User: How can a small protein cover exposed hydrophobic side chains, satisfy the charges around them and pair with a strand's backbone, all at once? That is the problem at this site on oxidized purine nucleoside triphosphate hydrolase from the Parcubacteria group.

Target: MVQTIQSLCIQLKRRRCVETIRMTVCFPLTGTHIWLGKKKRSFGSGLWNGFGGRQKLGETIRETAKRESHEEAGIMLIRMKRVAVIRFVFRQTRIACEVHYHLSTQWRGVPVETEEMFPAIFEIDDIPYGTMWPADKLYLPVVLSGGLWVGTCIYSDPVKRRLIRLDLSETKRLPY

Starting minibinder: MSKELREKLEELFKREGDSEEYKKEKDQLIPELIKEIFRAGRKSSSFGSEEEFFEKVKERLKKEE

A model of the two together, with the target as the first chain:
């Protein structure tokens, strides 16, 4: 897993500048509860997160969010709102991930375990921040409270995941 | 900062520790601290390490003493 990411970084470095990878993350909400998935493999394995992944060529961000939520948890999103865009940079690589966050209040189906994710529901006041990416405890509380947010997050590397810096701002309009 | 949050922080900082229980208690207070930062009308903020964050909180509590 980590080896695959490092190999990609080496290949991109040898060819030219690395472009930003666009990704989505969706948090399904019901009442005072939030659905999360514990990632079973790949980048971020062992940590709880929302459902999402990398945008495919030719997809809109909305299409990516719907496809990834279906693939990872078996749900069909019906109502969703894009609420944040945070750019994640790992200091040791030339790769940046631009993550478009959505909240969903209506979907068809019940989240189910897949090869990618083990889903569980949590109280919003008891989110398992200790087993999530370090920046999540800083941005998720305000993202869940309303408004639109933009940010930049710098981590040391994808293995130690030491938070170096998070800049977070409320905005009237989300960028692309 | 609310009086309740201030009291919780003061009680937490009186207890020294690196236990998982202490770390969990700190994690439980972070959401309230973040909401207070933005509730006071701030539209943006920058965060560094968790250690830097709590050192600034401790300094603020001493000054308000």
């Amino acid at each position: 897993m980590v080896q695959t990411i490092q190999s990609l970084c080496i290949q991109l470095k040898r060819r030219r500048c690395v472009e930003t990878i666009r990704m989505t993350v969706c948090f399904p909400l019901t009442g005072t509860h939030i659905w999360l998935g514990k990632k079973k493999r790949s980048f971020g394995s062992g940590l709880w997160n929302g459902f999402g992944g990398r945008q495919k060529l030719g997809e809109t961000i909305r299409e990516t969010a719907k496809r990834e939520s279906h693939e990872e948890a078996g749900i069909m999103l019906i109502r969703m709102k894009r609420v944040a865009v945070i750019r994640f940079v790992f200091r040791q690589t030339r790769i940046a991930c631009e993550v478009h966050y959505h909240l969903s209040t209506q979907w068809r189906g019940v989240p189910v375990e897949t090869e990618e994710m083990f889903p569980a529901i949590f109280e919003i006041d008891d989110i398992p921040y200790g087993t999530m990416w370090p920046a999540d405890k800083l941005y998720l509380p305000v993202v869940l409270s309303g408004g639109l947010w933009v940010g930049t997050c710098i981590y040391s590397d994808p293995v130690k995941r030491r938070l170096i810096r998070l800049d977070l701002s409320e905005t009237k309009r989300l960028p692309y | 900062m609310s009086k309740e949050l201030r009291e919780k922080l003061e009680e937490l900082f009186k207890r020294e520790g690196d236990s998982e229980e202490y770390k969990k208690e700190k994690d439980q207070l972070i959401p309230e601290l973040i909401k207070e930062i933005f509730r006071a009308g701030r539209k943006s903020s920058s965060f560094g390490s968790e250690e830097e964050f709590f050192e600034k909180v401790k300094e603020r509590l001493k000054k308000e003493e």

Reply: The binder lays its second helix against a target helix and its short strand along a target strand. All structures and binding effects here are computed, not measured. Each step alters the parent, the best design so far. Residues cited up to 65 are the binder's; higher numbers are the target's.

User: What does I34W do?

Reply: Predicted binding is far weaker. Ile34, in the second helix, rests against target Leu138, and the variant has no reliable placement. Tryptophan is probably too bulky here.

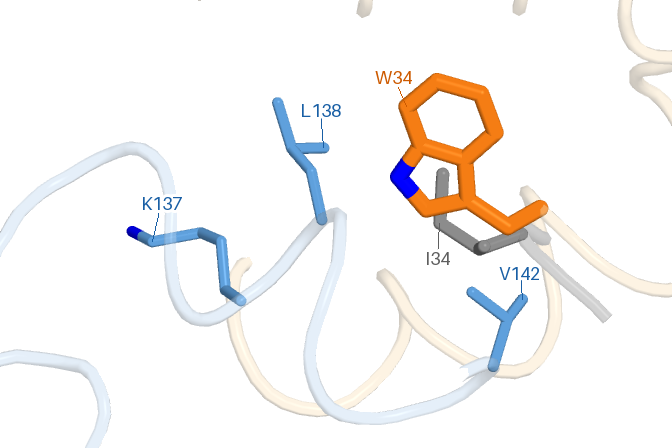
I34W overlaid on the parent's pose near Lys137, Leu138 and Val142, with the old side chain gray, the new orange and target residues blue. Each close-up shows one of several predicted models, with close polar atoms joined by dashes; only those that persist from model to model count as bonds in the text.

User: And P31I+K43L+S44Y?

Reply: Predicted affinity falls sharply. In the parent, Pro31 touches target Pro141, Ser44 touches Ser169, and loop residue Lys43 forms a salt bridge with Glu170. Leucine cannot keep that bridge, but without a dependable pose, no single swap can be blamed.

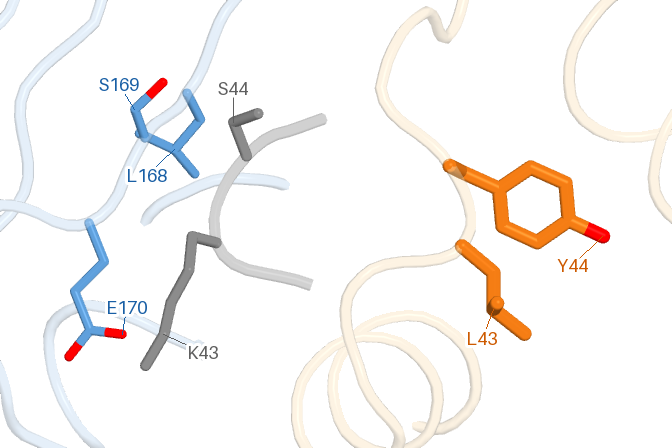
K43L and S44Y overlaid on the parent's pose, beside target Leu168, Ser169 and Glu170.

User: What about D27G+F38V+S44E?

Reply: It underperforms in silico, and its docking is uncertain. Glycine removes the charge that Asp27 offers target Lys137, while valine may be too short to cover Val142 and Trp149 as Phe38 does.

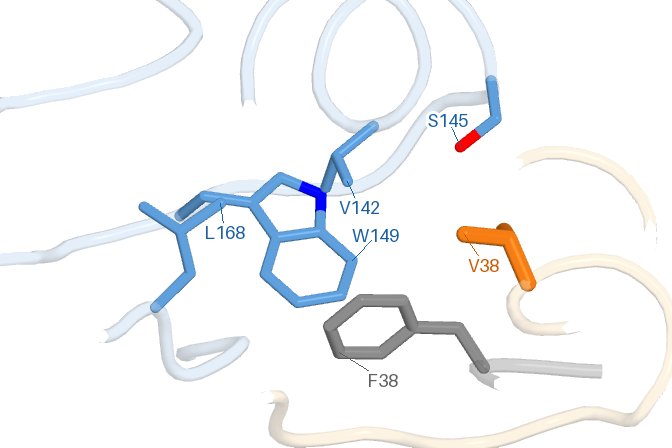
F38V with target Val142, Ser145, Trp149 and Leu168.

User: How does D27Y+I30L+K43H fare?

Reply: It is expected to be a much weaker binder. The swaps replace the salt-bridge partners of target Lys137 and Glu170 and reshape Ile30, which leans on Lys137. No clear pose emerges to separate these effects.

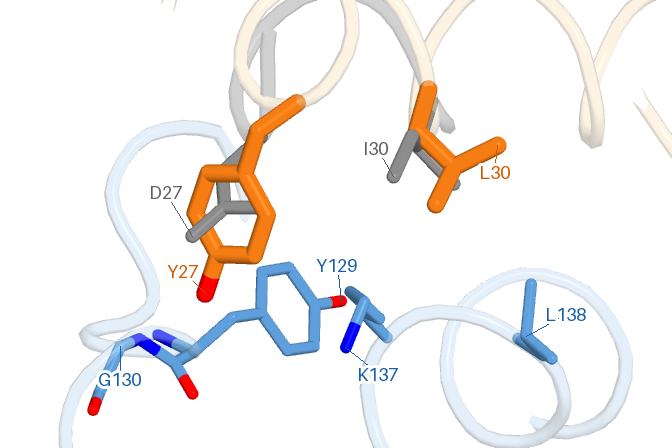
D27Y and I30L with target Tyr129, Gly130, Lys137 and Leu138.

User: What does S45F do?

Reply: Predicted binding is stronger, and this becomes the parent. The strand position keeps its backbone hydrogen bond to target Leu168 and adds packing against Leu138, probably burying surface that serine leaves exposed. Elsewhere, Lys35 gains a salt bridge with Asp125.

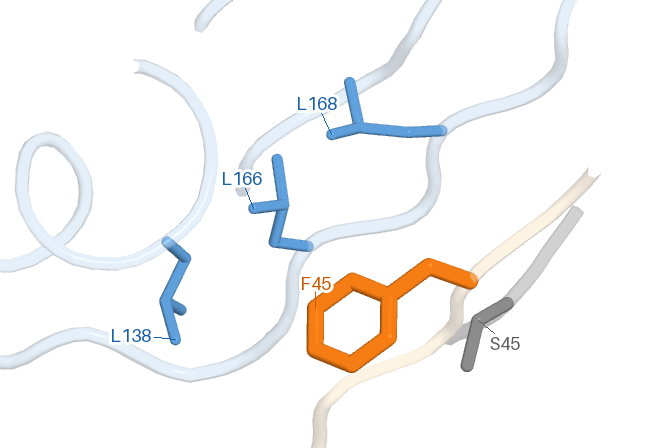
S45F with target Leu138, Leu166 and Leu168.

User: And E10K+F38R+K43N?

Reply: The modelled interface improves, so all three carry forward. The pose shifts, and Arg38 lies against target Trp149, hydrogen-bonds to Ser145 and the Gly146 backbone, and forms a salt bridge with Glu170. Asn43 gives up its own bridge to Glu170 but keeps the backbone bond, while Lys10 makes no lasting contact. Arginine seems suited to this partly polar patch, though its contribution is not isolated.

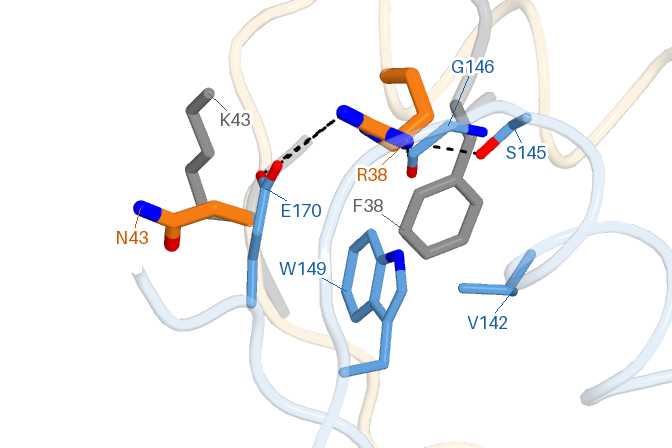
F38R and K43N with target Val142, Ser145, Gly146, Trp149 and Glu170.

User: What comes of I34V+R38Q+F45N?

Reply: Predicted affinity falls steeply. Val34 meets target Leu138 instead of Val142, Gln38 lacks the Glu170 bridge, and Asn45 keeps its backbone bond but loses the contacts Phe45 now makes with Val142 and Trp149. Reduced hydrophobic cover and lost charge pairing may both matter.

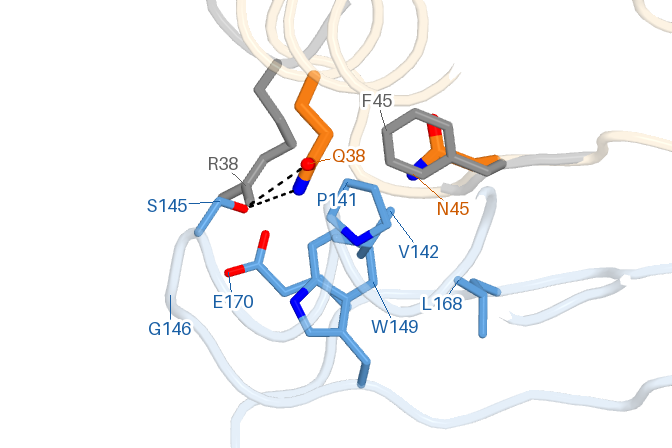
R38Q and F45N with target Val142, Ser145, Trp149, Leu168 and Glu170.

User: And I34A alone?

Reply: It underperforms badly in silico. Ile34 spans target Pro141 and Val142 in this parent, whereas alanine reaches only Leu138. Together with the tryptophan result, this suggests a space fitted to a medium-sized hydrophobic side chain.

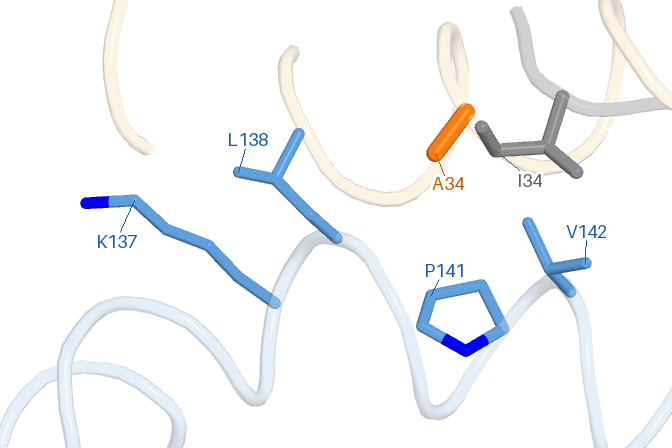
I34A with target Lys137, Leu138, Pro141 and Val142.

User: What about F45Y+S49T+E50R?

Reply: Predicted binding is much weaker, with no trustworthy pose. Glu50, in the third helix, pairs with target Lys137, which arginine could repel. Tyrosine adds a hydroxyl near Val142 and Trp149, and threonine alters a loop residue whose backbone bonds to Ile164. Any of these could contribute.

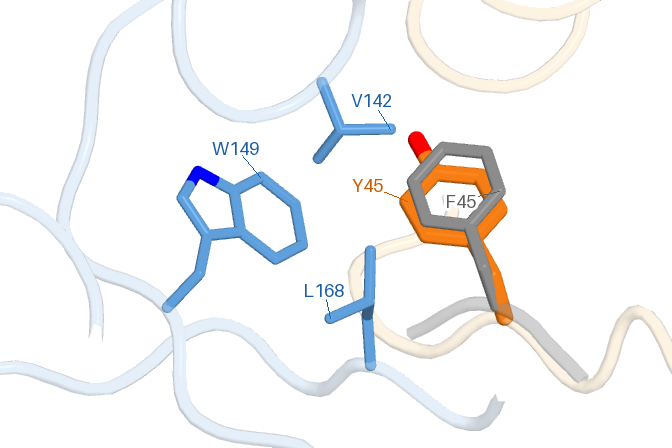
F45Y with target Val142, Trp149 and Leu168.

User: How does P31A+R38F+F45Y do?

Reply: The modelled interface deteriorates markedly. Ala31 touches target Tyr129 instead of Pro141, and Phe38 covers Val142 and Trp149 without arginine's polar bonds. Tyr45 keeps only its backbone bond, hinting that a hydroxyl fits poorly, though the other swaps cloud that reading.

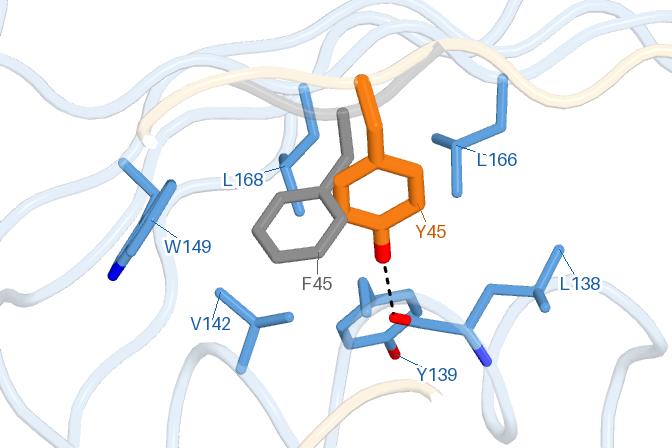
F45Y with target Leu138, Tyr139, Val142, Trp149, Leu166 and Leu168.

User: And E50I?

Reply: Predicted affinity falls. Isoleucine nestles against target Lys137 and Leu138 but cannot make glutamate's salt bridge. The extra nonpolar contact apparently does not repay the lost charge pair.

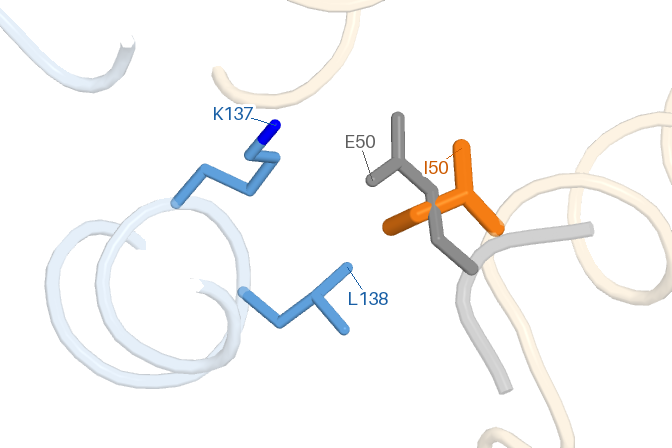
E50I with target Lys137 and Leu138.

User: What does R39K do?

Reply: Predicted binding is essentially unchanged, and the parent stays. Neither side chain at this second-helix position engages the target consistently, and the charge is conserved.

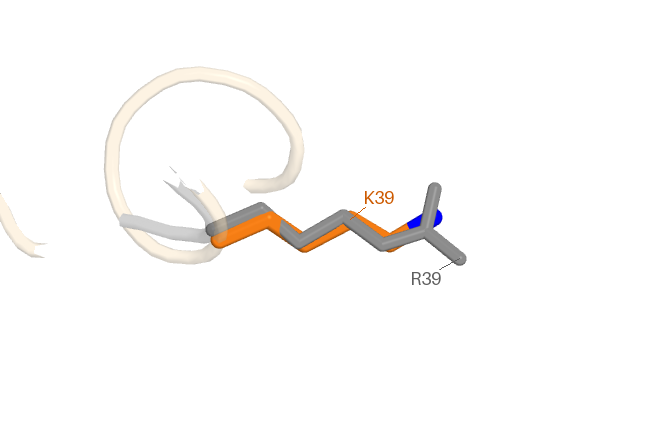
R39K, with no target residue near enough to draw.

User: And I30Q?

Reply: This is expected to be a far weaker binder. Ile30 sits against target Lys137 and Leu138, while the variant cannot be placed with confidence. A polar amide is probably a poor partner for leucine and for lysine's hydrocarbon stem.

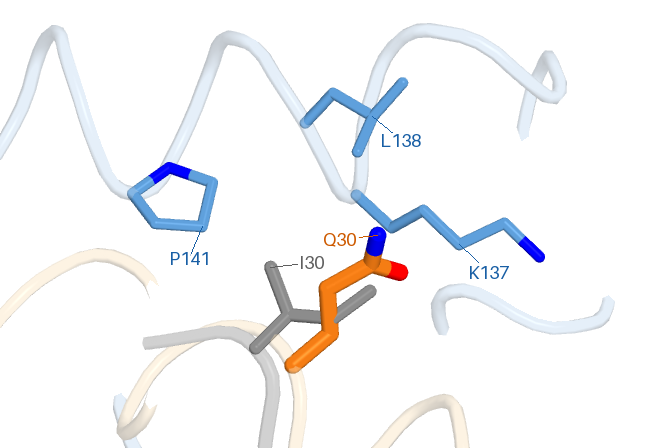
I30Q with target Lys137, Leu138 and Pro141.

User: What about F54L?

Reply: It outperforms the parent in silico and replaces it. Neither residue at this third-helix position holds a target contact, so direct contacts do not explain the gain. The helices may settle differently: Asp27 gains a hydrogen bond to the target's Gly130 backbone, Pro31 reaches Tyr129, and Ile34 takes over Leu138 from Ile30.

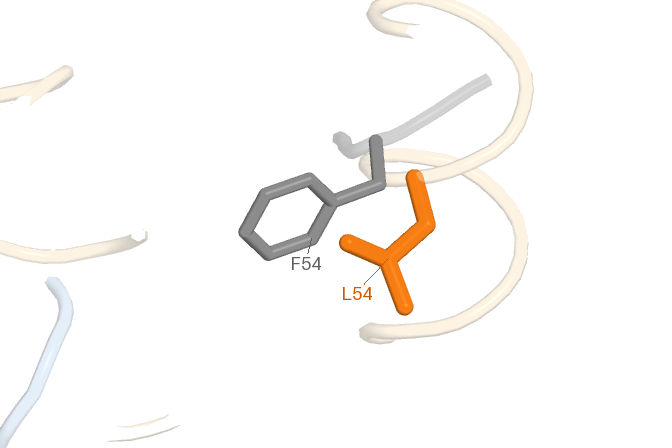
F54L, with no target residue near enough to draw.

User: How does K35H fare?

Reply: Predicted affinity stays about level, so Lys35 remains. A salt bridge from the second helix to target Asp125 gives way to a hydrogen bond with Ser145, plausibly an even trade.

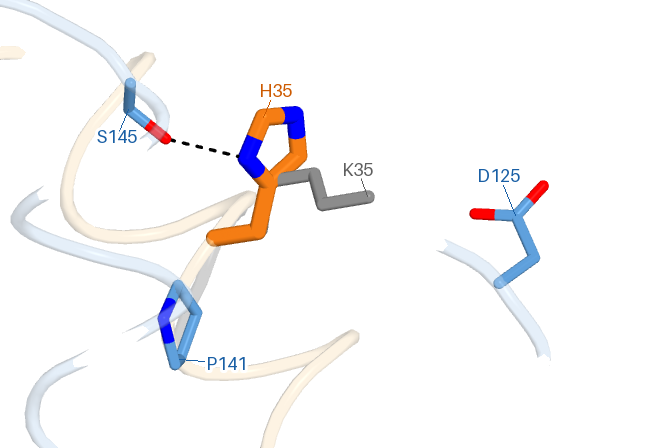
K35H with target Asp125, Pro141 and Ser145.

User: And D27M+P31L+R38N?

Reply: Predicted binding is far weaker, and the pose is unresolved. The swaps remove charges that pair with target Lys137 and Glu170, along with the proline ring lying against Tyr129, Lys137 and Pro141. Their individual costs are unknown.

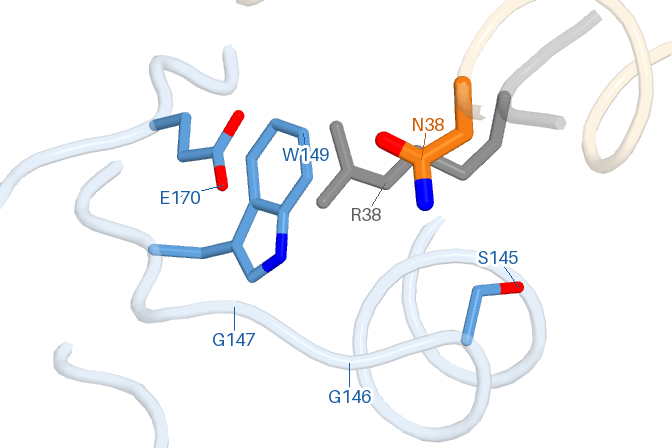
R38N with target Ser145, Gly146, Gly147, Trp149 and Glu170.

User: What comes of D27R+R42Q+F47L?

Reply: The modelled interface deteriorates greatly. Arg27 touches target Gly130 but loses aspartate's hydrogen bond there, its Tyr129 contact and its Lys137 bridge. Loop position 42 only grazes Trp149 either way, and Leu47 preserves the strand's contacts with Leu138 and Leu166. Charge reversal is the likeliest cause, though it is not tested alone.

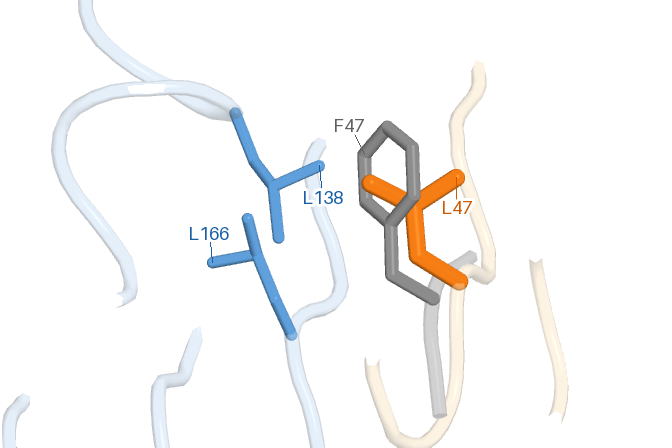
F47L with target Leu138 and Leu166.

User: And I30Y+R38K+E50K?

Reply: It underperforms heavily in silico, with no convincing placement. Tyr30 may crowd target Lys137, and Lys50 puts a like charge where that residue had a partner. Lys38 stays positive but may not reproduce arginine's hold on Gly146, Trp149 and Glu170.

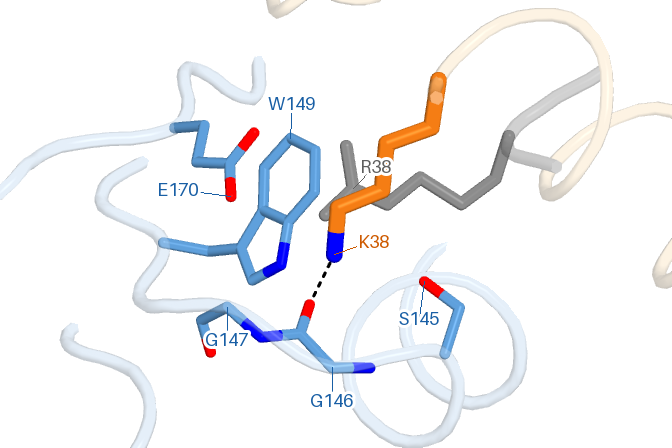
R38K with target Ser145, Gly146, Gly147, Trp149 and Glu170.

User: Which design is best overall?

Reply: The one carrying E10K+F38R+K43N+S45F+F54L, which has a confidently modelled interface and is expected to be a far stronger binder than the start.

Final sequence: MSKELREKLKELFKREGDSEEYKKEKDQLIPELIKEIRRAGRNSFSFGSEEEFLEKVKERLKKEE

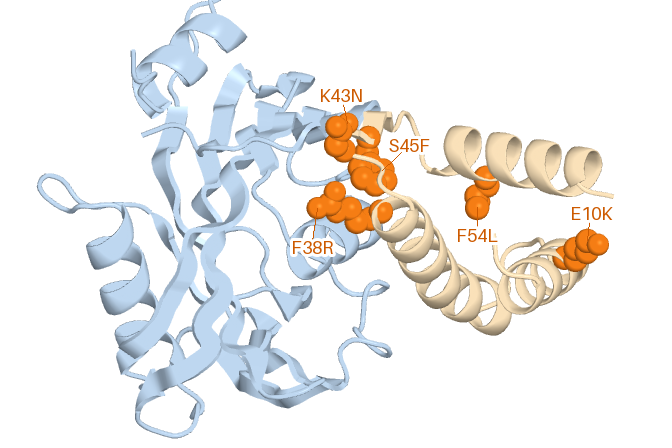
The final complex, with the target pale blue, the binder pale orange and side chains that differ from the start as orange spheres.

User: So what does this target want from a binder?

Reply: The predictions favor a hydrophobic center over target Leu138, Pro141, Val142 and Trp149. Single swaps support a medium-sized nonpolar residue at binder position 34, phenylalanine at 45, and isoleucine at 30 beside Lys137. Pro31 and Phe47 add packing, while the backbones of 43, 45 and 47 pair with the target strand. Away from the interface, leucine is preferred to phenylalanine at 54.

Around that center, they favor complementary charges: acids at 27 and 50 for target Lys137, and arginine at 38 for Trp149 and Glu170, although the evidence for 27 and 38 comes from combined swaps. Positions 35 and 39 tolerate the changes tried. The predictions argue against very large or very small residues at 34, a polar one at 30 and losing the acid at 50, and more tentatively against polar groups at 45 and positive charges facing Lys137.